# Nanobody mutations against a Bacteroidota sorting-domain protein

The target was a secretion system C-terminal sorting domain-containing protein from unclassified Bacteroidota.

Target sequence: MKYKGNILVRQKLIALDVFPNPATTQVSFVLPEHQANTGHQALLRIFDLSGKQMAQIQVRDGKAVWNCGTIKPGLYVYSTALNGQKITGKIVVKQ

Starting nanobody, numbered sequentially along the chain: QVQLVETGGGSVQAGDSLTLSCAASERLSDFDLIGWYRQVPGKEREPVAALFNEDDEANYADSVEGRFTISRDNAKNTMYLRMSSLKPEDTAVYYCAAHNINDDPSLSVYWGQGTQVTVSS

Structure prediction before any mutation:
């Protein structure tokens, strides 16, 4: 939880499903249907831990897919801004 | 400005344990994730261990899983890498790192200066 001014504001107002994790060949990023915003598009970026951008994927109708079958196994981070909220997390890539 | 300072490196023999420390000038809980990297001359710096602030879940490179443990002490503003069952292939310069995922989205990475770990057979 974080405070914003004198009002407690819960983070993670948007639930993003990220699967499979660990991943071998691809990762799906999915919003619940009631939070999907058809007609709006956002970018999802994936970084290795050194800050190198590994992918930039268009989020369409609340969905994105990252093809990671040729990506070096390891830990990666993702970030996107959906409906004005930053959503971040981690992905473990395995062979 | 973020400053990270590693200590605890040195020369040890295969099978030994060693704990690295990384003191931060800012609260570790203010970053999105913290972690350790290592680099062998002529190779790219590779991640070793990472700890996400949000869920406190640790993730490890396959080559060190079961032997290395990342942890942090928020009161001392210090993260650690406990390395056990060390092998000659663990010889490297070890760096601590802290990461912020920015709103535009980009990833800011703050690096320590590095500490040498040498493991003799």
């Amino acid at each position: 939880m974080k405070y914003k001014g004198n009002i407690l504001v819960r983070q993670k107002l948007i639930a993003l499903d990220v699967f499979p994790n660990p991943a071998t060949t691809q990762v799906s990023f999915v919003l619940p249907e009631h939070q999907a915003n058809t007609g709006h598009q956002a970018l999802l970026r994936i970084f290795d831990l050194s800050g190198k951008q590994m992918a930039q994927i268009q989020v369409r109708d609340g969905k994105a897919v990252w093809n990671c079958g040729t990506i070096k196994p390891g830990l990666y981070v993702y970030s996107t801004a959906l409906n004005g909220q930053k959503i971040t997390g981690k992905i473990v890539v395995k062979q | 400005q973020v400053q990270l300072v590693e200590t605890g490196g040195g020369s040890v023999q295969a099978g030994d344990s060693l704990t690295l420390s990384c003191a931060a000038s800012e609260r570790l809980s203010d970053f999105d994730l913290i972690g350790w990297y290592r680099q062998v001359p002529g190779k790219e710096r590779e991640p070793v261990a990472a700890l996400f602030n949000e869920d406190d879940e640790a993730n490890y490179a396959d080559s060190v899983e079961g032997r290395f443990t990342i942890s942090r002490d928020n009161a001392k503003n210090t993260m650690y890498l406990r390395m056990s069952s060390l092998k000659p292939e663990d010889t490297a310069v070890y760096y601590c790192a802290a990461h912020n995922i920015n709103d535009d989205p980009s990833l800011s990475v703050y690096w320590g200066q590095g500490t040498q770990v040498t493991v003799s057979s």

All complexes described here were modeled, and the binding outcomes are predictions drawn from them, not measurements.

## Variant 1: A50G and F52L

With A50G and F52L in CDR2, predicted affinity came out behind that of the starting nanobody, which served as the first template. Both mutations removed hydrophobic bulk. Neither sequence could be placed reliably on the target, so no contact explained the decline, and the template was kept.

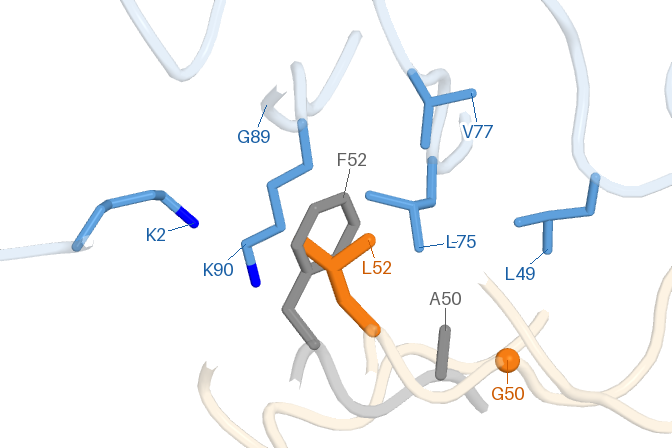
A50G and F52L near target residues including Val77, Gly89 and Lys90, with old side chains in gray, new ones in orange and the target's residues in blue. Dashes in these pictures mark polar contacts in a single prediction; a bond that most other predictions lack is treated as absent in the text.

## Variant 2: D32E

With D32E in CDR1, the template was predicted to be roughly matched as a binder. Glutamate kept the negative charge and extended it by a methylene group. The binding orientation remained uncertain, so little could be learned about the position, and Asp32 stayed.

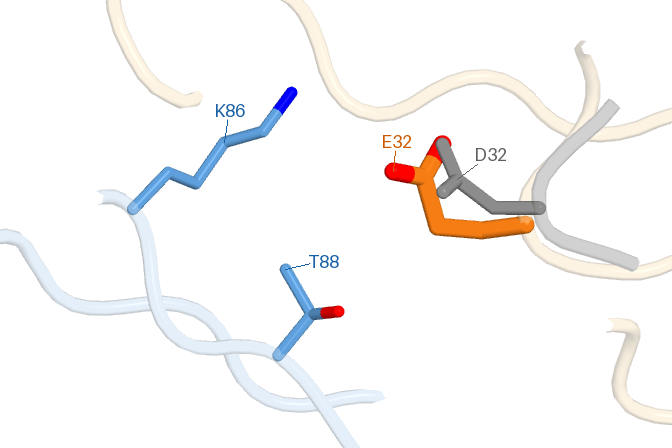
D32E beside the target's Lys86 and Thr88.

## Variant 3: F52W and P105L

Swapping in F52W in CDR2 and P105L in CDR3 gave a stronger predicted binder. The nanobody now took up a well-defined position on the target's strands. Its Trp52 lay against the target's Val77, Gly89 and Lys90, while its Leu105 met Ser79, Thr80, Ala81 and Lys86 and formed a backbone hydrogen bond to Ser79.

A broad indole ring can cover the flat patch that a glycine leaves on a strand. Leucine, unlike proline, has a backbone NH available for pairing. Either mutation could have helped, and both entered the template.

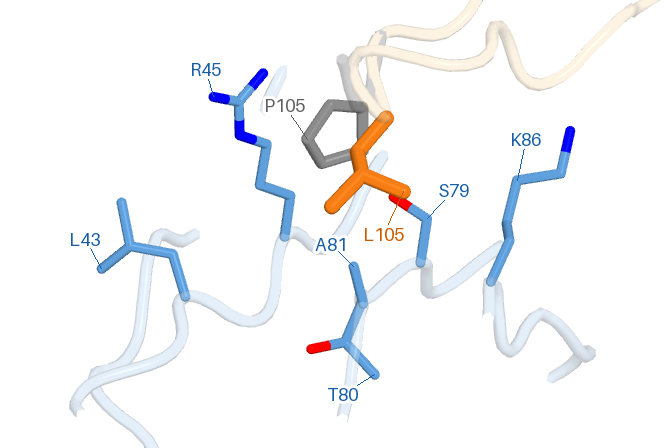
P105L with the target's Leu43, Arg45, Ser79, Thr80, Ala81 and Lys86.

## Variant 4: S106Y

For S106Y in CDR3, predicted affinity went up. Serine had only grazed the target's Arg45 and Phe47, whereas tyrosine rested against both, as suits a ring that can interact with guanidinium and aromatic groups alike.

The surrounding contacts also shifted. The binder's Ile101 gained contact with the target's Phe47, Ser79 and Lys86. Meanwhile, the binder's Asp103 lost a salt bridge to Lys86, Asp104 lost a backbone hydrogen bond to Arg45, and Leu105 lost its packing against Ser79. The new packing apparently outweighed these losses, and Tyr106 was carried forward.

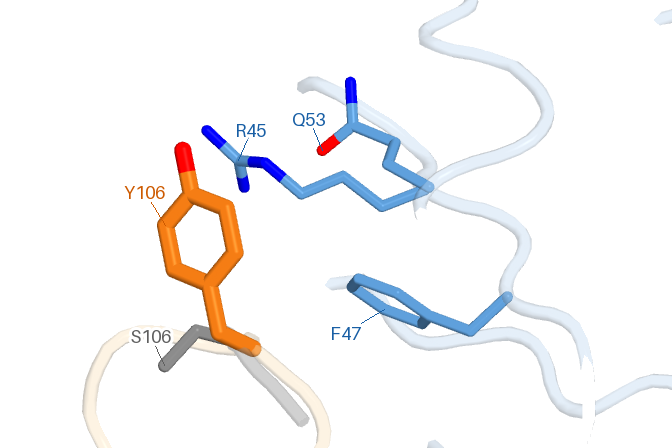
S106Y next to the target's Arg45, Phe47 and Gln53.

## Variant 5: Y106A

The next mutation was Y106A, and modeled affinity worsened. Like serine before it, alanine scarcely reached the target's Arg45 and Phe47, and the binder's Ile101 also parted from Phe47. The Asp104 hydrogen bond and the Leu105 packing against target Ser79 returned but did not compensate. This reversal supported a role for the ring, and the template kept Tyr106.

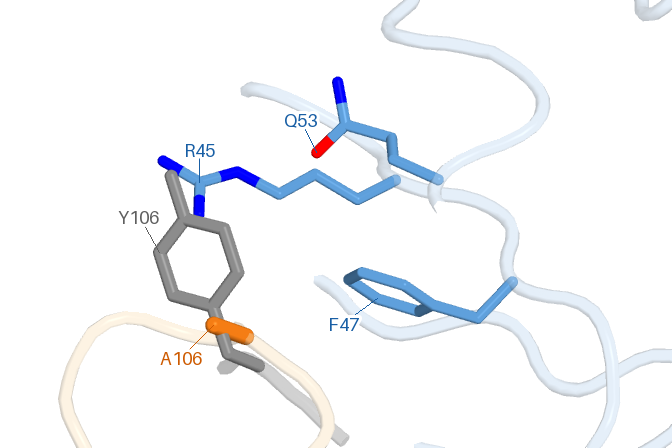
Y106A alongside the target's Arg45, Phe47 and Gln53.

## Variant 6: I101D and Y106W

Under I101D and Y106W, both in CDR3, predicted target engagement was greatly reduced. In the template, Ile101 had contacted the target's Phe47, Val77, Ser79, Lys86 and Thr88, with a backbone hydrogen bond to Lys86. The variant had no dependable binding orientation. A charge on this partly nonpolar patch could have been costly, as could a larger ring at 106, but the effects were inseparable. Neither mutation was kept.

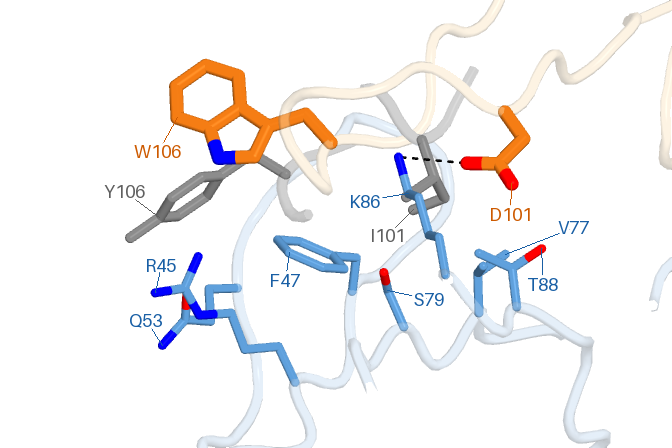
I101D and Y106W among target residues including Arg45, Phe47, Val77, Lys86 and Thr88.

## Variant 7: N59Q and L105Y

With N59Q in CDR2 and L105Y in CDR3, computed affinity came out far behind the template's. Gln59 touched the target's Leu75 just as asparagine had. Tyr105 preserved leucine's backbone hydrogen bond to target Ser79 and its contacts with Thr80, Ala81 and Lys86. Both side chains were larger, but the unchanged contacts offered no explanation for the drop. The pair was discarded.

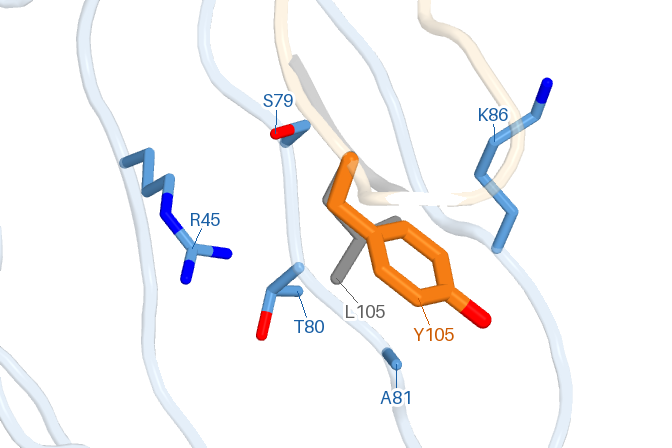
L105Y with the target's Arg45, Ser79, Thr80, Ala81 and Lys86.

## Variant 8: L33V and L107Y

Set against L33V in CDR1 and L107Y in CDR3, the template was predicted to be by far the better binder. Its Leu33 had rested on the target's Leu49 and Leu75, and its Leu107 on Phe47 and Gly51. After mutation, the complex could not be modeled with confidence. Valine may have been too short or tyrosine too bulky for these nonpolar contacts, and both leucines stayed.

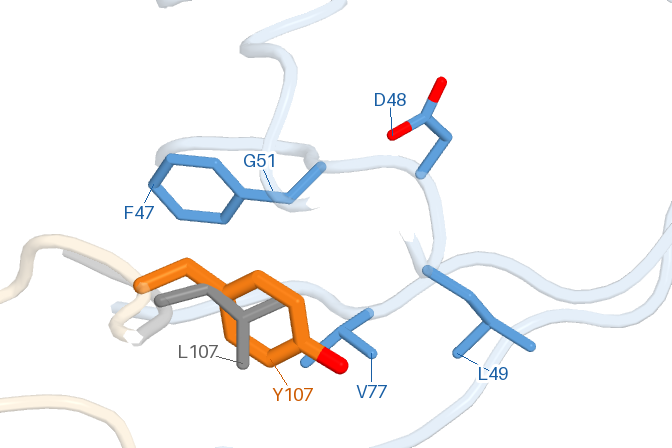
L107Y near the target's Phe47, Asp48, Leu49, Gly51 and Val77.

## Variant 9: L105G and Y106F

Introducing L105G and Y106F in CDR3 left a much weaker predicted binder. Gly105 kept the backbone hydrogen bond to the target's Ser79 but gave up leucine's contacts with Thr80, Ala81 and Lys86. Phe106 still lay against target Arg45 and Phe47, while the binder's Ile101 lost contact with Phe47, Ser79 and Lys86. Removing the leucine side chain plausibly loosened the loop, although the missing tyrosine hydroxyl could also have mattered. The template was unchanged.

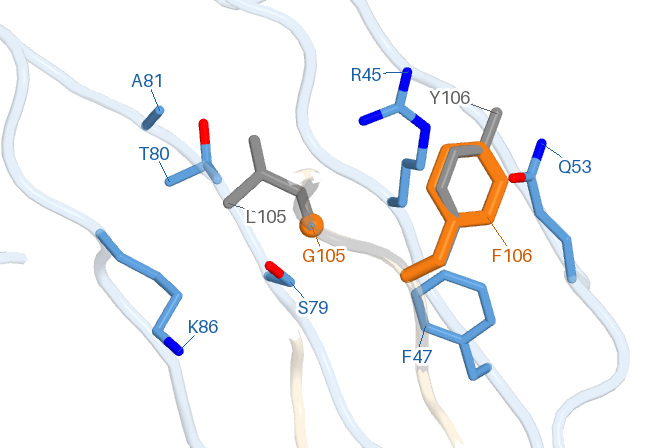
L105G and Y106F with target residues including Arg45, Phe47, Ser79, Ala81 and Lys86.

## Variant 10: I101E

For I101E, predicted affinity went down sharply. The close fit of isoleucine between the target's Phe47, Val77 and Thr88 gave way to a complex with no settled orientation. This mutation was made alone, and it suggested that the site tolerated a carboxylate poorly despite the nearby target Lys86, perhaps because the charge would have to shed water. Ile101 was retained.

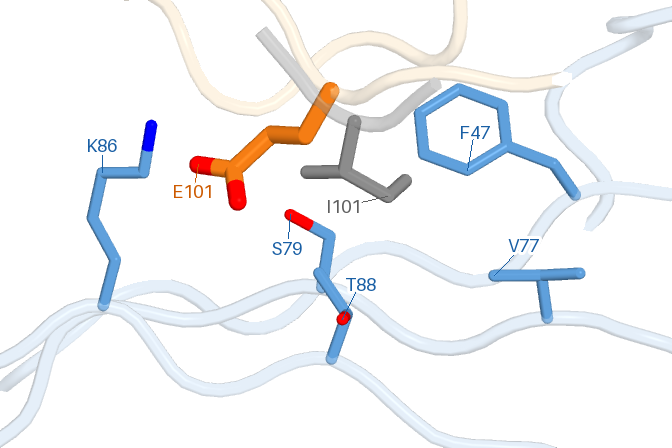
I101E facing the target's Phe47, Val77, Ser79, Lys86 and Thr88.

## Variant 11: L33M and L105V

Next came L33M in CDR1 and L105V in CDR3, and computed affinity worsened greatly. The original leucines had contacted the target's Leu49 and Leu75 from position 33, and Thr80, Ala81 and Lys86 from position 105. The variant could not be positioned reliably. Both replacements were hydrophobic, which pointed to shape or flexibility as the difficulty, without showing at which position. Neither was adopted.

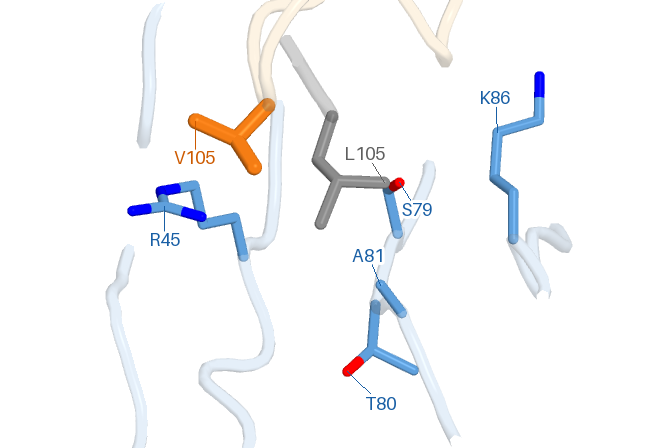
L105V near the target's Arg45, Ser79, Thr80, Ala81 and Lys86.

## Variant 12: I101L

With I101L, modeled target engagement was greatly reduced relative to the template. Leucine kept the backbone hydrogen bond to the target's Lys86 and the contacts with Ser79, Lys86 and Thr88, but no longer reached Phe47 or Val77. It has the same atoms as isoleucine and branches one carbon farther from the backbone, so the position appeared sensitive to shape. The template kept isoleucine.

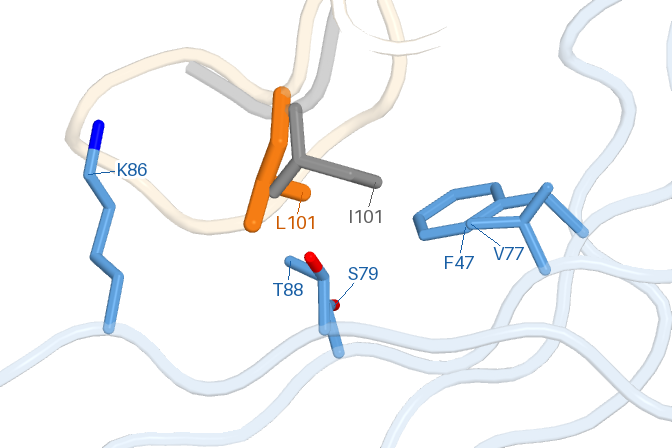
I101L with the target's Phe47, Val77, Ser79, Lys86 and Thr88.

## Variant 13: I101V

The predicted affinity of the I101V variant came out ahead of the template's. Valine had the same partners as leucine, the target's Ser79, Lys86 and Thr88, with the same backbone hydrogen bond, and it too missed Phe47 and Val77. Contacts therefore could not explain their opposite outcomes.

Valine and isoleucine both branch at the β-carbon, which favors an extended backbone, whereas leucine, aspartate and glutamate do not. That feature may have supported pairing with the target strand, with the smaller valine fitting more easily. Val101 joined the template.

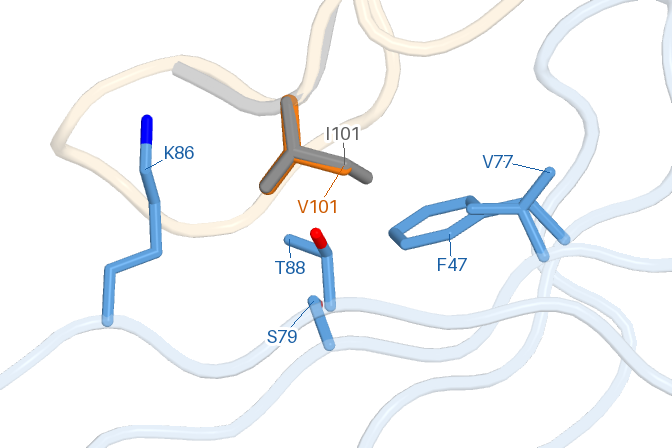
I101V with the target's Phe47, Val77, Ser79, Lys86 and Thr88.

## Variant 14: D56G

With D56G in CDR2, the template was expected to be about equaled as a binder. Neither aspartate nor glycine made a persistent contact with the target, which probably explained why removing the charge mattered so little. Asp56 remained.

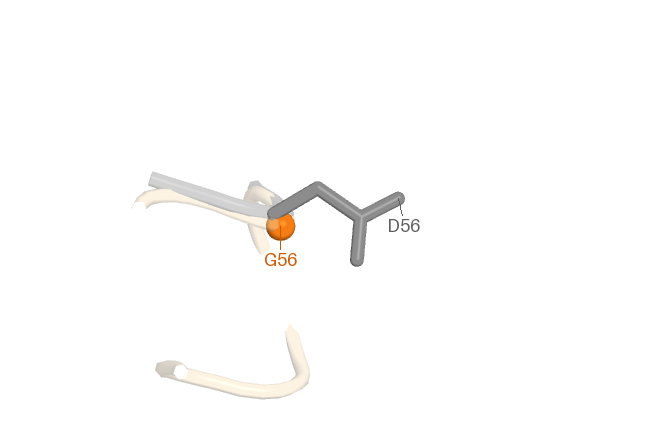
D56G, with no target residue close enough to be drawn.

## Variant 15: D104S

Swapping in D104S in CDR3 left the nanobody predicted to bind much like the template. Aspartate and serine each only brushed the target's Arg45, so the negative charge seemed to contribute little there. The mutation was not carried forward.

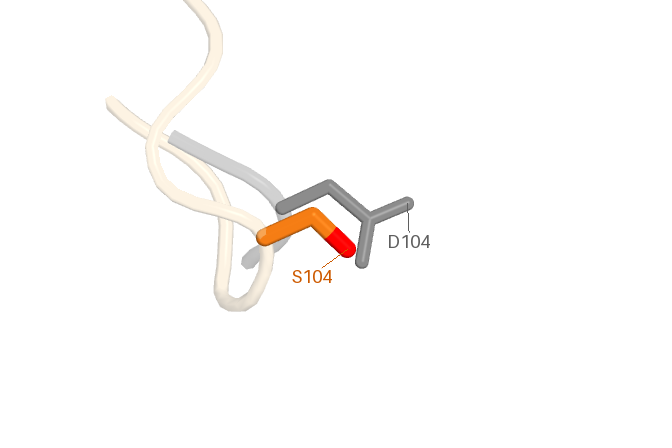
D104S, shown without target residues because none lies near enough to draw.

## Variant 16: H99L and S108N

For H99L and S108N, both in CDR3, predicted affinity went up. His99 had rested against the target's loop residue Leu49 and hydrogen-bonded to its backbone. Leucine gave up that bond but offered a fully nonpolar partner. Position 108 had no lasting target contact before or after.

Elsewhere, the binder's Asp32 and Tyr106 gained hydrogen bonds to target Thr88 and Arg45, respectively, and Leu105 regained its packing against Ser79. The binder's Leu33 left Leu49 and Leu75, and Glu57 lost its packing against Lys90. Position 99 was the more obvious source of the gain, but an indirect effect of Asn108 could not be excluded. Both entered the template.

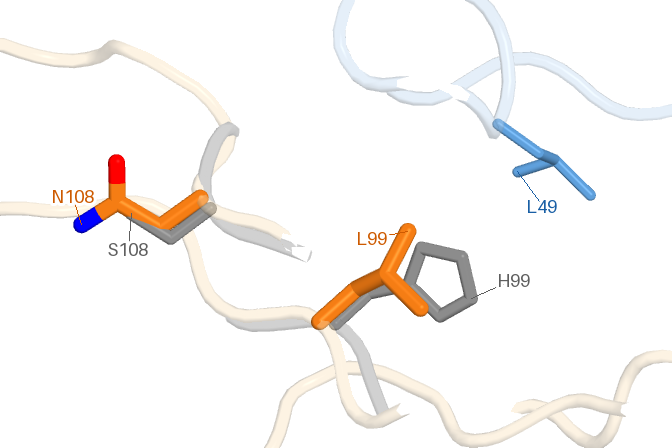
H99L and S108N, shown with the target's Leu49.

## Variant 17: N102A and L107I

With N102A and L107I made together in CDR3, modeled affinity worsened. Position 102 hardly met the target's Lys86 in either form. Ile107 kept leucine's contacts with target Phe47 and Gly51 but lost the one with Val77. The binder's Val101 also lost packing against Ser79 and Lys86, and Asp32 lost its hydrogen bond to Thr88. A restored salt bridge from binder Asp103 to Lys86 did not offset these losses. Either mutation could have disturbed the loop, and neither was kept.

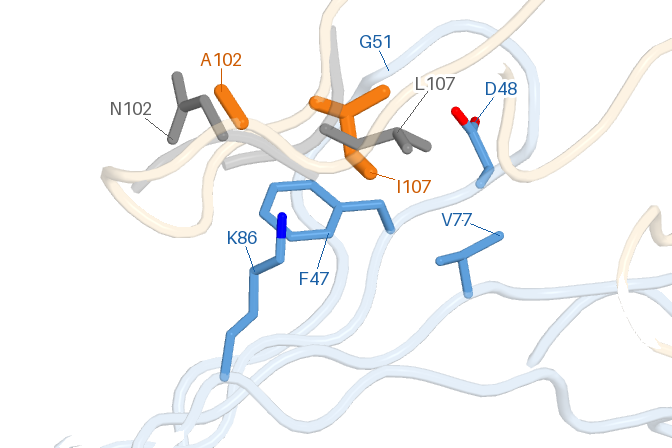
N102A and L107I with the target's Phe47, Asp48, Gly51, Val77 and Lys86.

## The final design

Variant 16 was the best overall, carrying F52W, H99L, I101V, P105L, S106Y and S108N. It had a confidently modeled interface and was predicted to bind far better than the starting nanobody.

Final sequence: QVQLVETGGGSVQAGDSLTLSCAASERLSDFDLIGWYRQVPGKEREPVAALWNEDDEANYADSVEGRFTISRDNAKNTMYLRMSSLKPEDTAVYYCAALNVNDDLYLNVYWGQGTQVTVSS

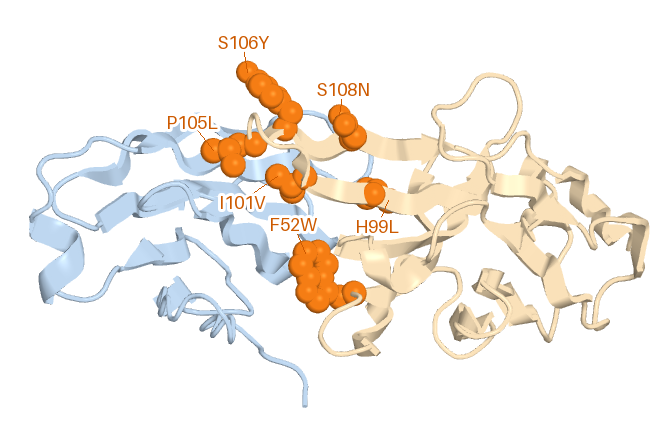
The final complex, with the target in pale blue, the binder in pale orange and the side chains that differ from the start as orange spheres.

## What the predictions favored for this target

The predictions favored a CDR3 that combined backbone hydrogen bonds to the target's Lys86 and Ser79 with closely fitted side chains. Single mutations gave the clearest guidance. Binder position 101 preferred a small, nonpolar, β-branched residue, best of all valine. Position 106 preferred tyrosine to serine or alanine against the target's Arg45 and Phe47.

Paired mutations gave less certain support for tryptophan at 52 over the target's Val77, Gly89 and Lys90, and for leucines at 99 against Leu49, at 105 along Ser79, Thr80 and Lys86, and at 107 against Phe47, Gly51 and Val77. Around this core, the binder's framework residues Tyr37 and Pro47 met target Leu49, Asp32 hydrogen-bonded to Thr88, and Asp55 and Glu57 formed salt bridges with Lys90, although their individual contributions were not established.

The changes to avoid, according to the predictions, were an acidic residue or leucine at 101 and a small side chain at 106. Every pair that replaced Leu33, Leu105 or Leu107 also fared worse, even when the substitution looked conservative. The charges at 56 and 104 mattered little, and the designs with an Asp103 salt bridge to target Lys86 were outperformed by better-packed ones.